# Substitutions in a helical minibinder against a DUF2171 domain

A binder at this site has to cover a patch of nonpolar side chains on β-strands while also meeting the arginines, glutamines and tryptophan of the surrounding loops. Burying nonpolar surface is generally favorable, but polar groups that lose their water in the process need new partners. The target is a DUF2171 domain-containing protein from Parahaliea, and the binder is a 66-residue minibinder.

Target sequence: MSKLEVSLDHARLVIGLQGQQLGLARTAELDPDTGVVVQLNLETRWQRIAIPWRRVTFLPERDVFQLTRSGGNGRPYSP

Starting binder: MSEEDRFLAGFMIELLEPVIRDMRGESRAAQRQALLDEASDMGIDLRKRPRLFEYIFEELKRRVAQ

The two are predicted to dock like this:
Amino acid sequence: MSKLEVSLDHARLVIGLQGQQLGLARTAELDPDTGVVVQLNLETRWQRIAIPWRRVTFLPERDVFQLTRSGGNGRPYSP
Amino acid sequence: MSEEDRFLAGFMIELLEPVIRDMRGESRAAQRQALLDEASDMGIDLRKRPRLFEYIFEELKRRVAQ
């Protein structure tokens, strides 16, 4: 499957299950056929990691993404 | 273990736990392959880091064994 990289409106912190800072998200990968986000790109000190979209949720109060255990797109994200 | 390896291990353990938990009845070989494949889809080639992968795999097995 091809993926299309798109930019977020601004960089957002990504935090882990315990609230620990993991890095920044500036881009995501879309399925170009459907327009659906499939991965969030996490920038760390060492490498870029493409996190499955189903493993993150958006916390609007803090304007951050947080890892989830599974199946956990809690609130809709709109760029 | 390097600082990078500690970060990757912790990150991978968190992300891969649901995968191996869904595979508790599968062979160790099938579990290993699924974990390597899942990491690869995220852009992380654990096949090239066998000691790190073994550390991650053993910790995951410990967590799902109770």

The structures and binding effects described here may be plausible, but all are computed and none is measured.

At the start, binder helix 1 lays F7, F11 and L15 across the nonpolar patch, with E3, E4, E14 and E17 meeting the loops. Binder M42, in helix 2, forms a backbone-to-backbone hydrogen bond with target A50. Each design is made from, and compared with, the best one so far, called the baseline.

## E4K and L15K

With E4K and L15K together, the design ranks far worse than the start. In the baseline, binder E4 rests against target W46, and binder L15 lies against target R55 and L67. The variant cannot be placed reliably on the target, so its contacts are unknown. Adding positive charge opposite an arginine-rich surface is a plausible cause.

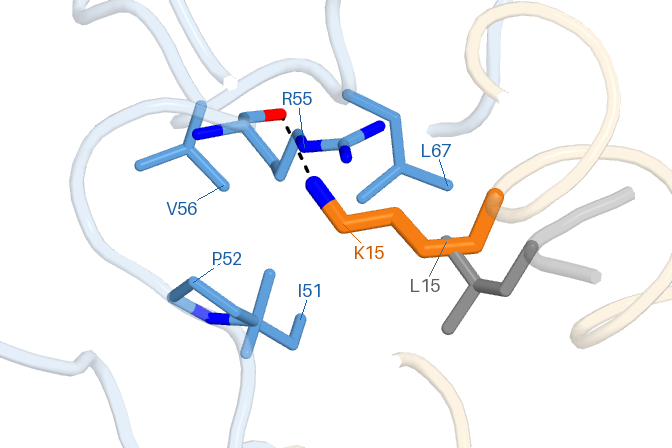
L15K near target I51, P52, R55 and L67, with the old side chain in gray, the new one in orange and target residues in blue. In every panel, a dashed line is a polar contact in that particular model; the description keeps to bonds found in a majority of the models.

## L8S

L8S is predicted to be strongly deleterious. Binder L8, in helix 1, only grazes target Q47 and I49, whereas the serine sits against target W46. Some new contacts form elsewhere, but binder E3 leaves target W46 and binder F11 leaves target L67. Serine is smaller and a poorer helix former, so the leucine may matter for holding helix 1 in position.

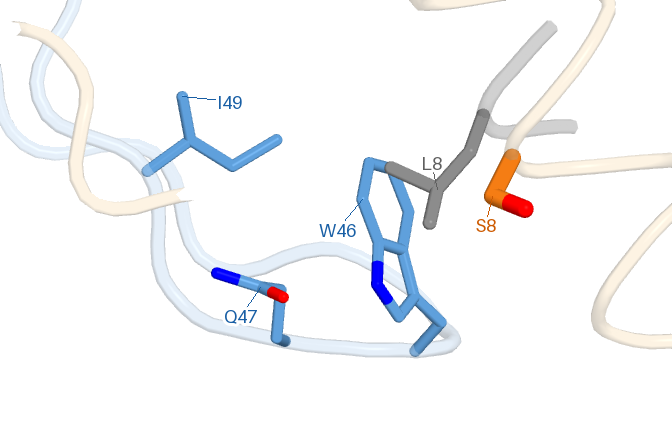
L8S beside target W46, Q47 and I49.

## E4K

On its own, E4K ranks worse. Lysine leans on target W46 just as glutamate does, so the contacts do not explain the drop, although the nearby target R45 may disfavor a positive charge. The penalty is smaller than for E4K with L15K, which suggests that L15K adds damage of its own.

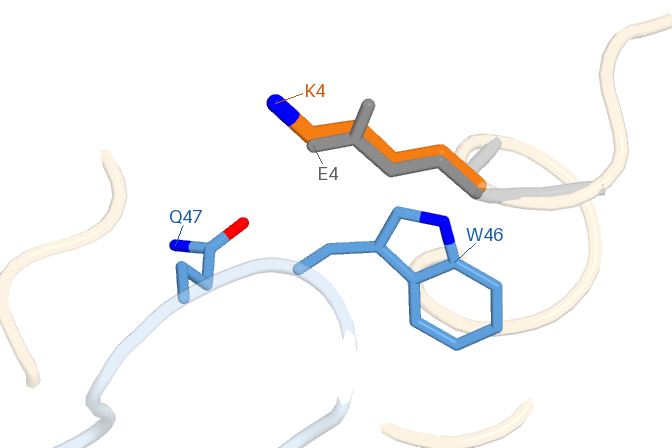
E4K with target W46 and Q47.

## E3R and P18V

Combining E3R with P18V is predicted to be highly damaging. Binder E3 forms a salt bridge with target R45 and touches target W46. Arginine gives up both and brings its own positive charge close to that of R45. Farther along helix 1, valine, like the proline it replaces, only skims target R55 and R69. Binder D41 also loses its backbone hydrogen bond to target Q39. Repulsion is the most visible problem, but this pair cannot apportion the blame.

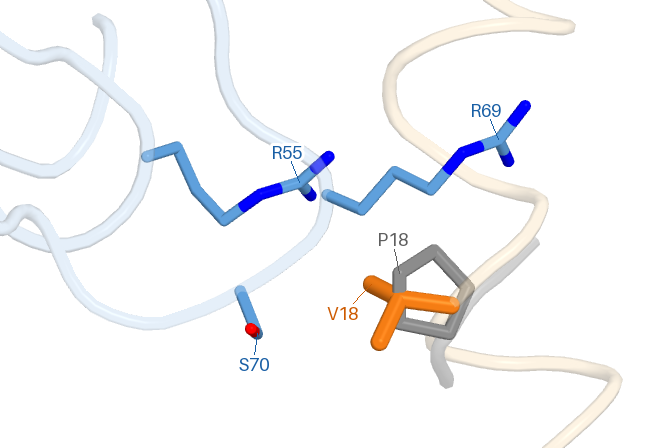
P18V near target R55, R69 and S70.

## E4D and I44L

The design carrying E4D and I44L ranks far worse. The shorter D4 trades contact with target W46 for a salt bridge to target R45, while binder E3 loses both of those partners and binder F7 loses target T44. In the loop after helix 2, binder I44 lies against target I49, but leucine only brushes target Q47. Chemically conservative substitutions can evidently rearrange an interface.

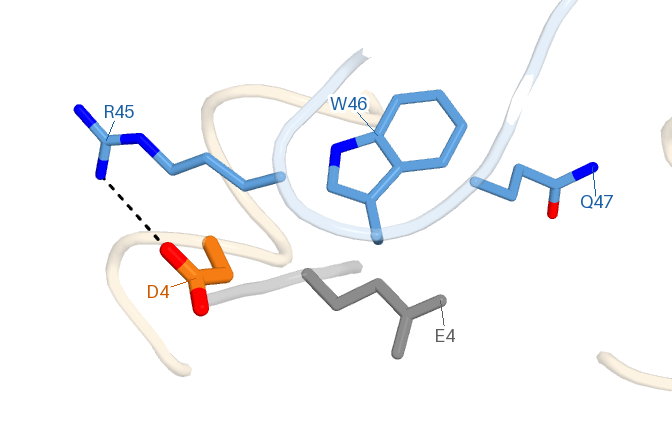
E4D with target R45, W46 and Q47.

## E3R

E3R alone is predicted to be deleterious. The salt bridge to target R45 again gives way to like charges in close proximity, and contact with target W46 disappears. Binder E14 also lets go of target L17 and Q20. The result supports a preference for an acid at position 3, and since the earlier pair fares worse still, P18V probably carries a cost in that setting.

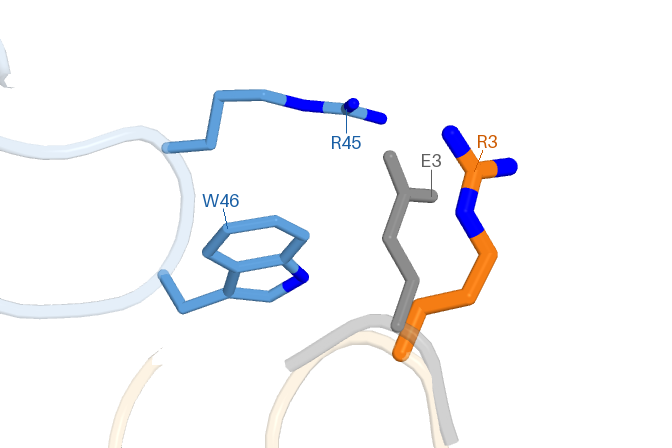
E3R beside target R45 and W46.

## E4D and I44A

Pairing E4D with I44A ranks far below the baseline. D4 once more takes over target R45 from binder E3, and binder F7 again parts from target T44. Alanine makes only glancing contact with target Q47 and I49, although binder M42 now reaches the latter. The rearrangement common to both E4D designs may come from the aspartate, but both also remove I44, so the cause of the poor ranking remains open.

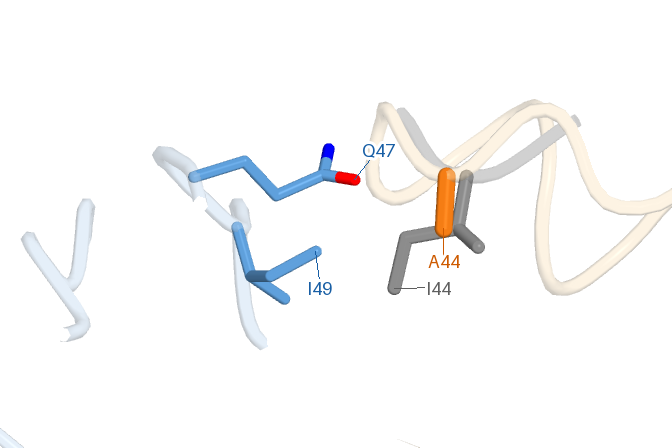
I44A near target Q47 and I49.

## E3K and L8S

E3K with L8S is predicted to be severely damaging. K3 has no lasting contact with the target, so the salt bridge to target R45 is gone. S8 settles against target W46 as before, and binder F11 loses target I51 and L67. L8S is already very costly alone, which leaves the lysine's share uncertain.

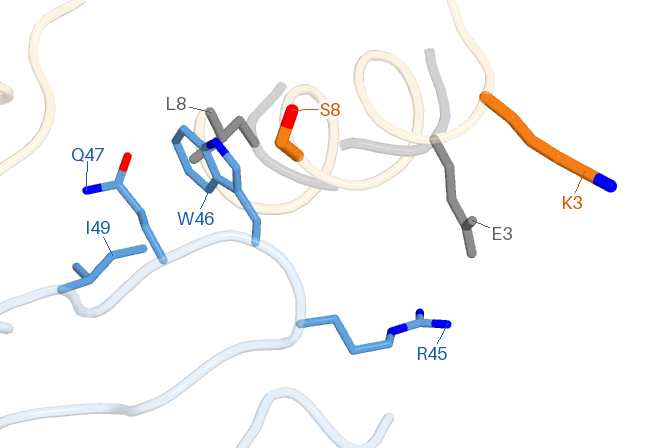
L8S and E3K with target R45, W46, Q47 and I49.

## E38L

E38L ranks better and becomes the new baseline. Binder E38, in helix 2, forms a salt bridge with target R54, whereas leucine has no persistent target partner. Elsewhere, binder E14 gains a hydrogen bond to the backbone of target L17 and binder M42 gains contact with target I49, while binder F11 loses target L42.

The contacts at position 38 do not account for the gain. Exposed salt bridges often contribute little because both partners are well hydrated when apart, and leucine may instead help the helices settle into a better arrangement.

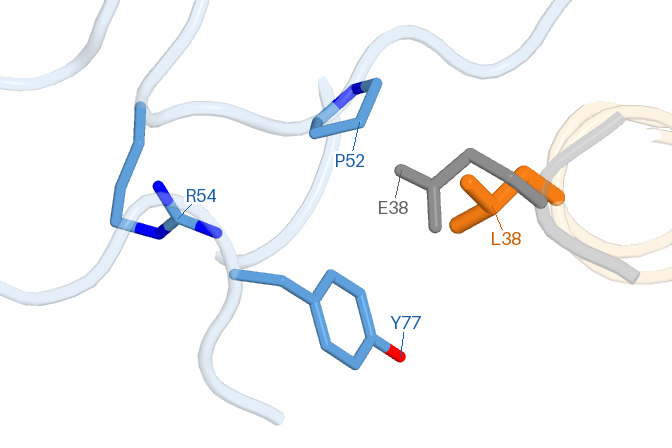
E38L near target P52, R54 and Y77.

## E14P

On the E38L baseline, E14P is predicted to be strongly deleterious. Binder E14 lies along target G16 and L17 and hydrogen bonds to target Q20 and the L17 backbone. Proline retains only nonpolar contact with target L17. Its side chain cannot make those hydrogen bonds, and its lack of a backbone NH probably disturbs helix 1 as well.

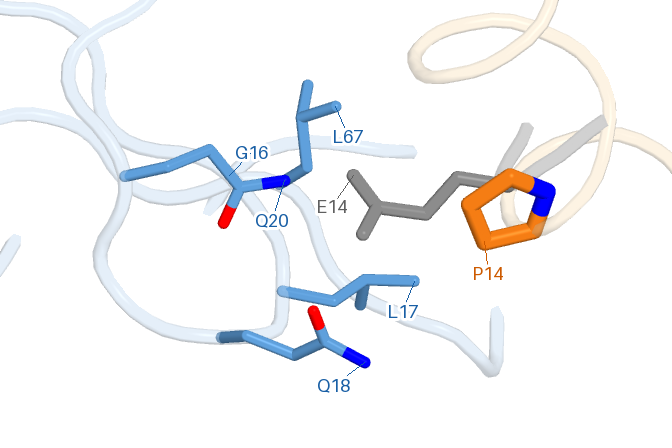
E14P with target G16, L17, Q18 and Q20.

## L15Q

L15Q ranks far worse. Glutamine keeps the backbone hydrogen bond to target R55 and still touches target L67, but it loses leucine's packing against R55. Binder F11 also loses target I51, and binder D41 its bond to target Q39. A likely explanation is that a polar amide is costly to bury at the edge of the nonpolar patch.

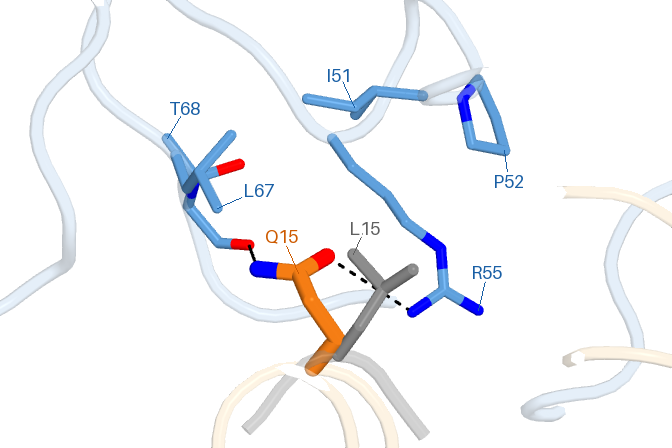
L15Q among target I51, P52, R55 and L67.

## F7Y and L15E

Together, F7Y and L15E are predicted to be very damaging. The binder adopts a different pose. Where F7 contacts target L22, T44 and W46, tyrosine meets target G16, Q20, L22 and L67 and hydrogen bonds to the backbone of target L17. Binder E15 forms salt bridges with target R54 and R55 but abandons target L67. These new polar contacts apparently fail to replace the original nonpolar fit, and either substitution could drive the shift.

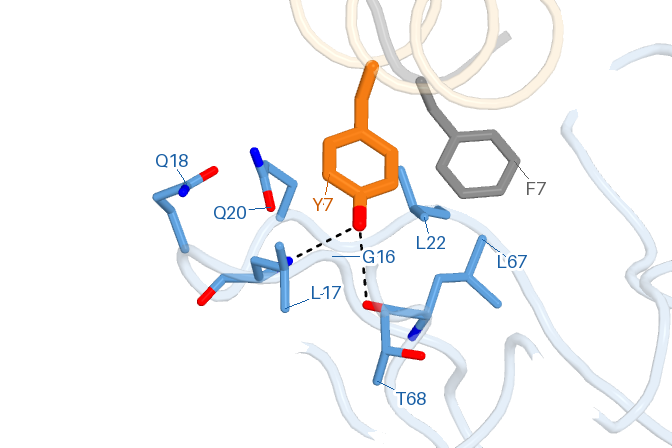
F7Y, with the old binder laid onto the new pose, near target G16, L17, Q20, L22 and L67.

## F11M and M42S

The combination of F11M and M42S ranks worse. Binder F11 spans target L22, I49, I51 and L67, and methionine keeps the first two, adding target L42. Binder S42 preserves the backbone pairing with target A50 and adds a hydrogen bond to that backbone, but it gives up methionine's cover of target I49, A50 and P52. Reduced nonpolar burial at either position could explain the result.

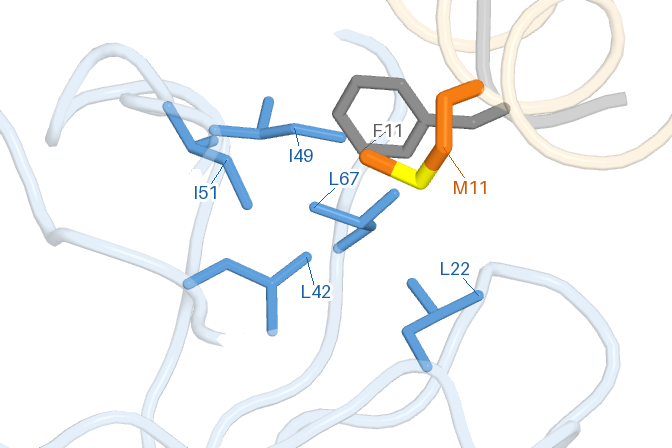
F11M among target L22, L42, I49, I51 and L67.

## F11L and D41N

F11L with D41N is predicted to be neutral, and neither is carried forward. Of phenylalanine's partners, L11 keeps only target I49, while binder L15 picks up target I51. Binder N41 makes the same backbone hydrogen bond to target Q39 as aspartate. An aromatic ring at position 11 thus seems dispensable in this pairing, perhaps because a neighbor fills part of the gap, though D41N could be masking a cost.

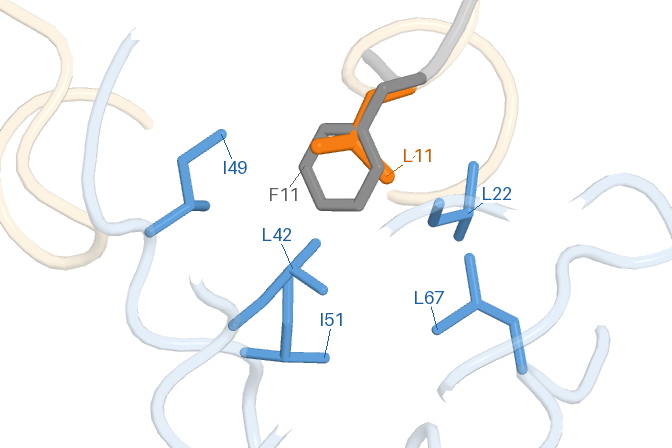
F11L with target L22, L42, I49, I51 and L67.

## L15M and Q33E

L15M with Q33E is predicted to be beneficial, and both join E38L in the baseline. Methionine keeps leucine's contacts with target R55 and L67 and extends to target I51. Binder E14 gains a backbone hydrogen bond to target R55, while binder D41 loses target Q39 and binder M42 loses target I49.

Position 33, in helix 2, does not steadily engage the target with either residue. The reach of a flexible nonpolar side chain is an appealing explanation, but extra negative charge could also help against this basic site, and the two effects are not separated.

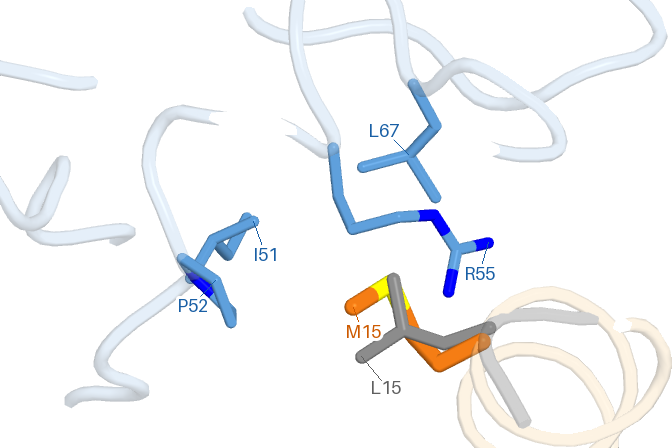
L15M beside target I51, P52, R55 and L67.

## P18L and M42F

Against this baseline, P18L with M42F ranks far worse. Leucine touches target R69 as proline does. Binder F42 retains the backbone pairing with target A50, but its side chain leaves that residue for target I49 and I51, staying on target P52. Binder F11 loses target L22 and I51, and binder E14 loses its backbone bond to target R55. The rigid ring may crowd F11, although replacing the proline could also reshape helix 1.

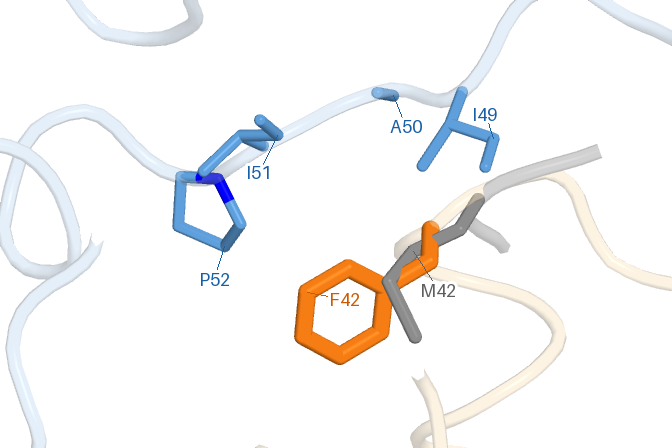
M42F against target I49, A50, I51 and P52.

## E14Q

E14Q is predicted to be tolerated, ranking about level with the baseline, which keeps E14. Glutamine preserves the hydrogen bonds with target L17, Q20 and R55, still lies against L17, and adds contact with target L67. Taken with E14P, this suggests that position 14 depends more on hydrogen bonding and helical geometry than on charge.

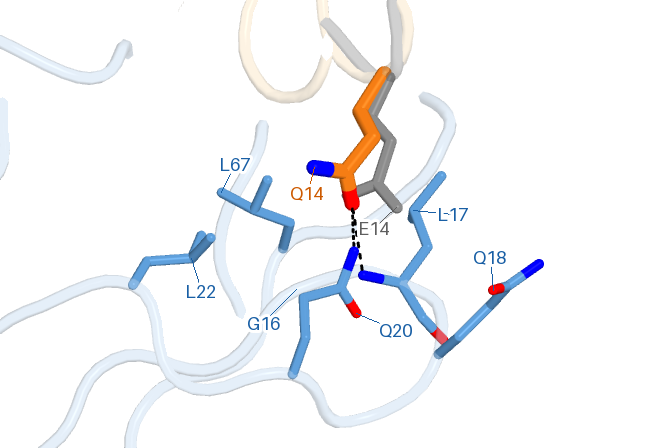
E14Q near target G16, L17, Q20 and L67.

## E3Q and F7I

E3Q with F7I is predicted to be highly deleterious. In the baseline, binder E3 pairs with target R45, and binder F7 nestles among target L22, T44 and W46. No trustworthy arrangement emerges for the variant. Removing the charge and the ring together may loosen this end of helix 1, but neither substitution can be singled out.

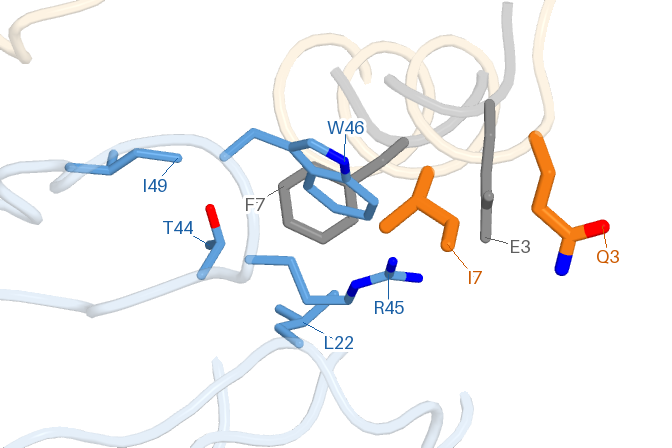
F7I and E3Q with target L22, T44, R45, W46 and I49.

## The design with L15M, Q33E and E38L

The best design overall carries L15M, Q33E and E38L. It ranks far better than the start, and its interface is predicted with confidence.

Final binder: MSEEDRFLAGFMIEMLEPVIRDMRGESRAAQREALLDLASDMGIDLRKRPRLFEYIFEELKRRVAQ

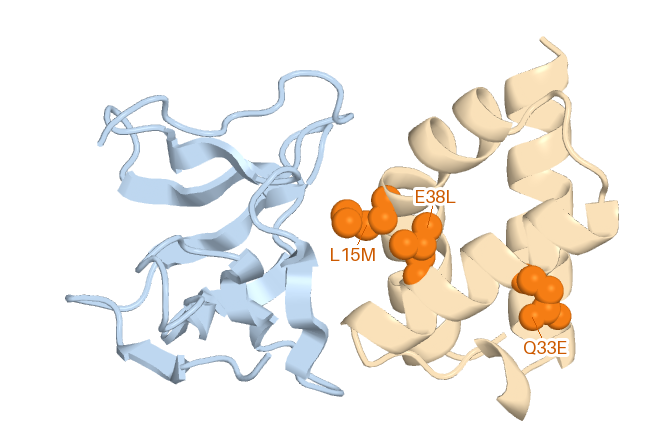
The whole final complex, with the target in pale blue, the binder in pale orange and the side chains of L15M, Q33E and E38L as orange spheres.

## What this target wants from a binder

The predictions favor a nonpolar stripe along binder helix 1. F7 fits among target L22, T44 and W46, while F11 and M15 together cover target L22, I49, I51 and L67. Leucine is tolerated at position 11 alongside D41N. Position 15 suits methionine or leucine, and every design with a polar or charged residue there ranks far worse. Binder M42 and I44 extend the interface along target I49 to P52, supported by backbone hydrogen bonds from binder M42 and G43. Their replacements all fare poorly, though only paired substitutions test them.

At the rim, the predictions favor glutamate at binder position 3 for target R45, glutamate at position 4 beside target W46, and glutamate or glutamine at position 14 for target L17 and Q20. Residues with little direct contact count too, with leucine preferred over serine at position 8 and over glutamate at position 38.

They disfavor positive charge at binder positions 3 and 4 and proline at 14. They also caution against choosing a substitution just for a new salt bridge or hydrogen bond, since several designs gain one, disturb the packing around it and rank worse.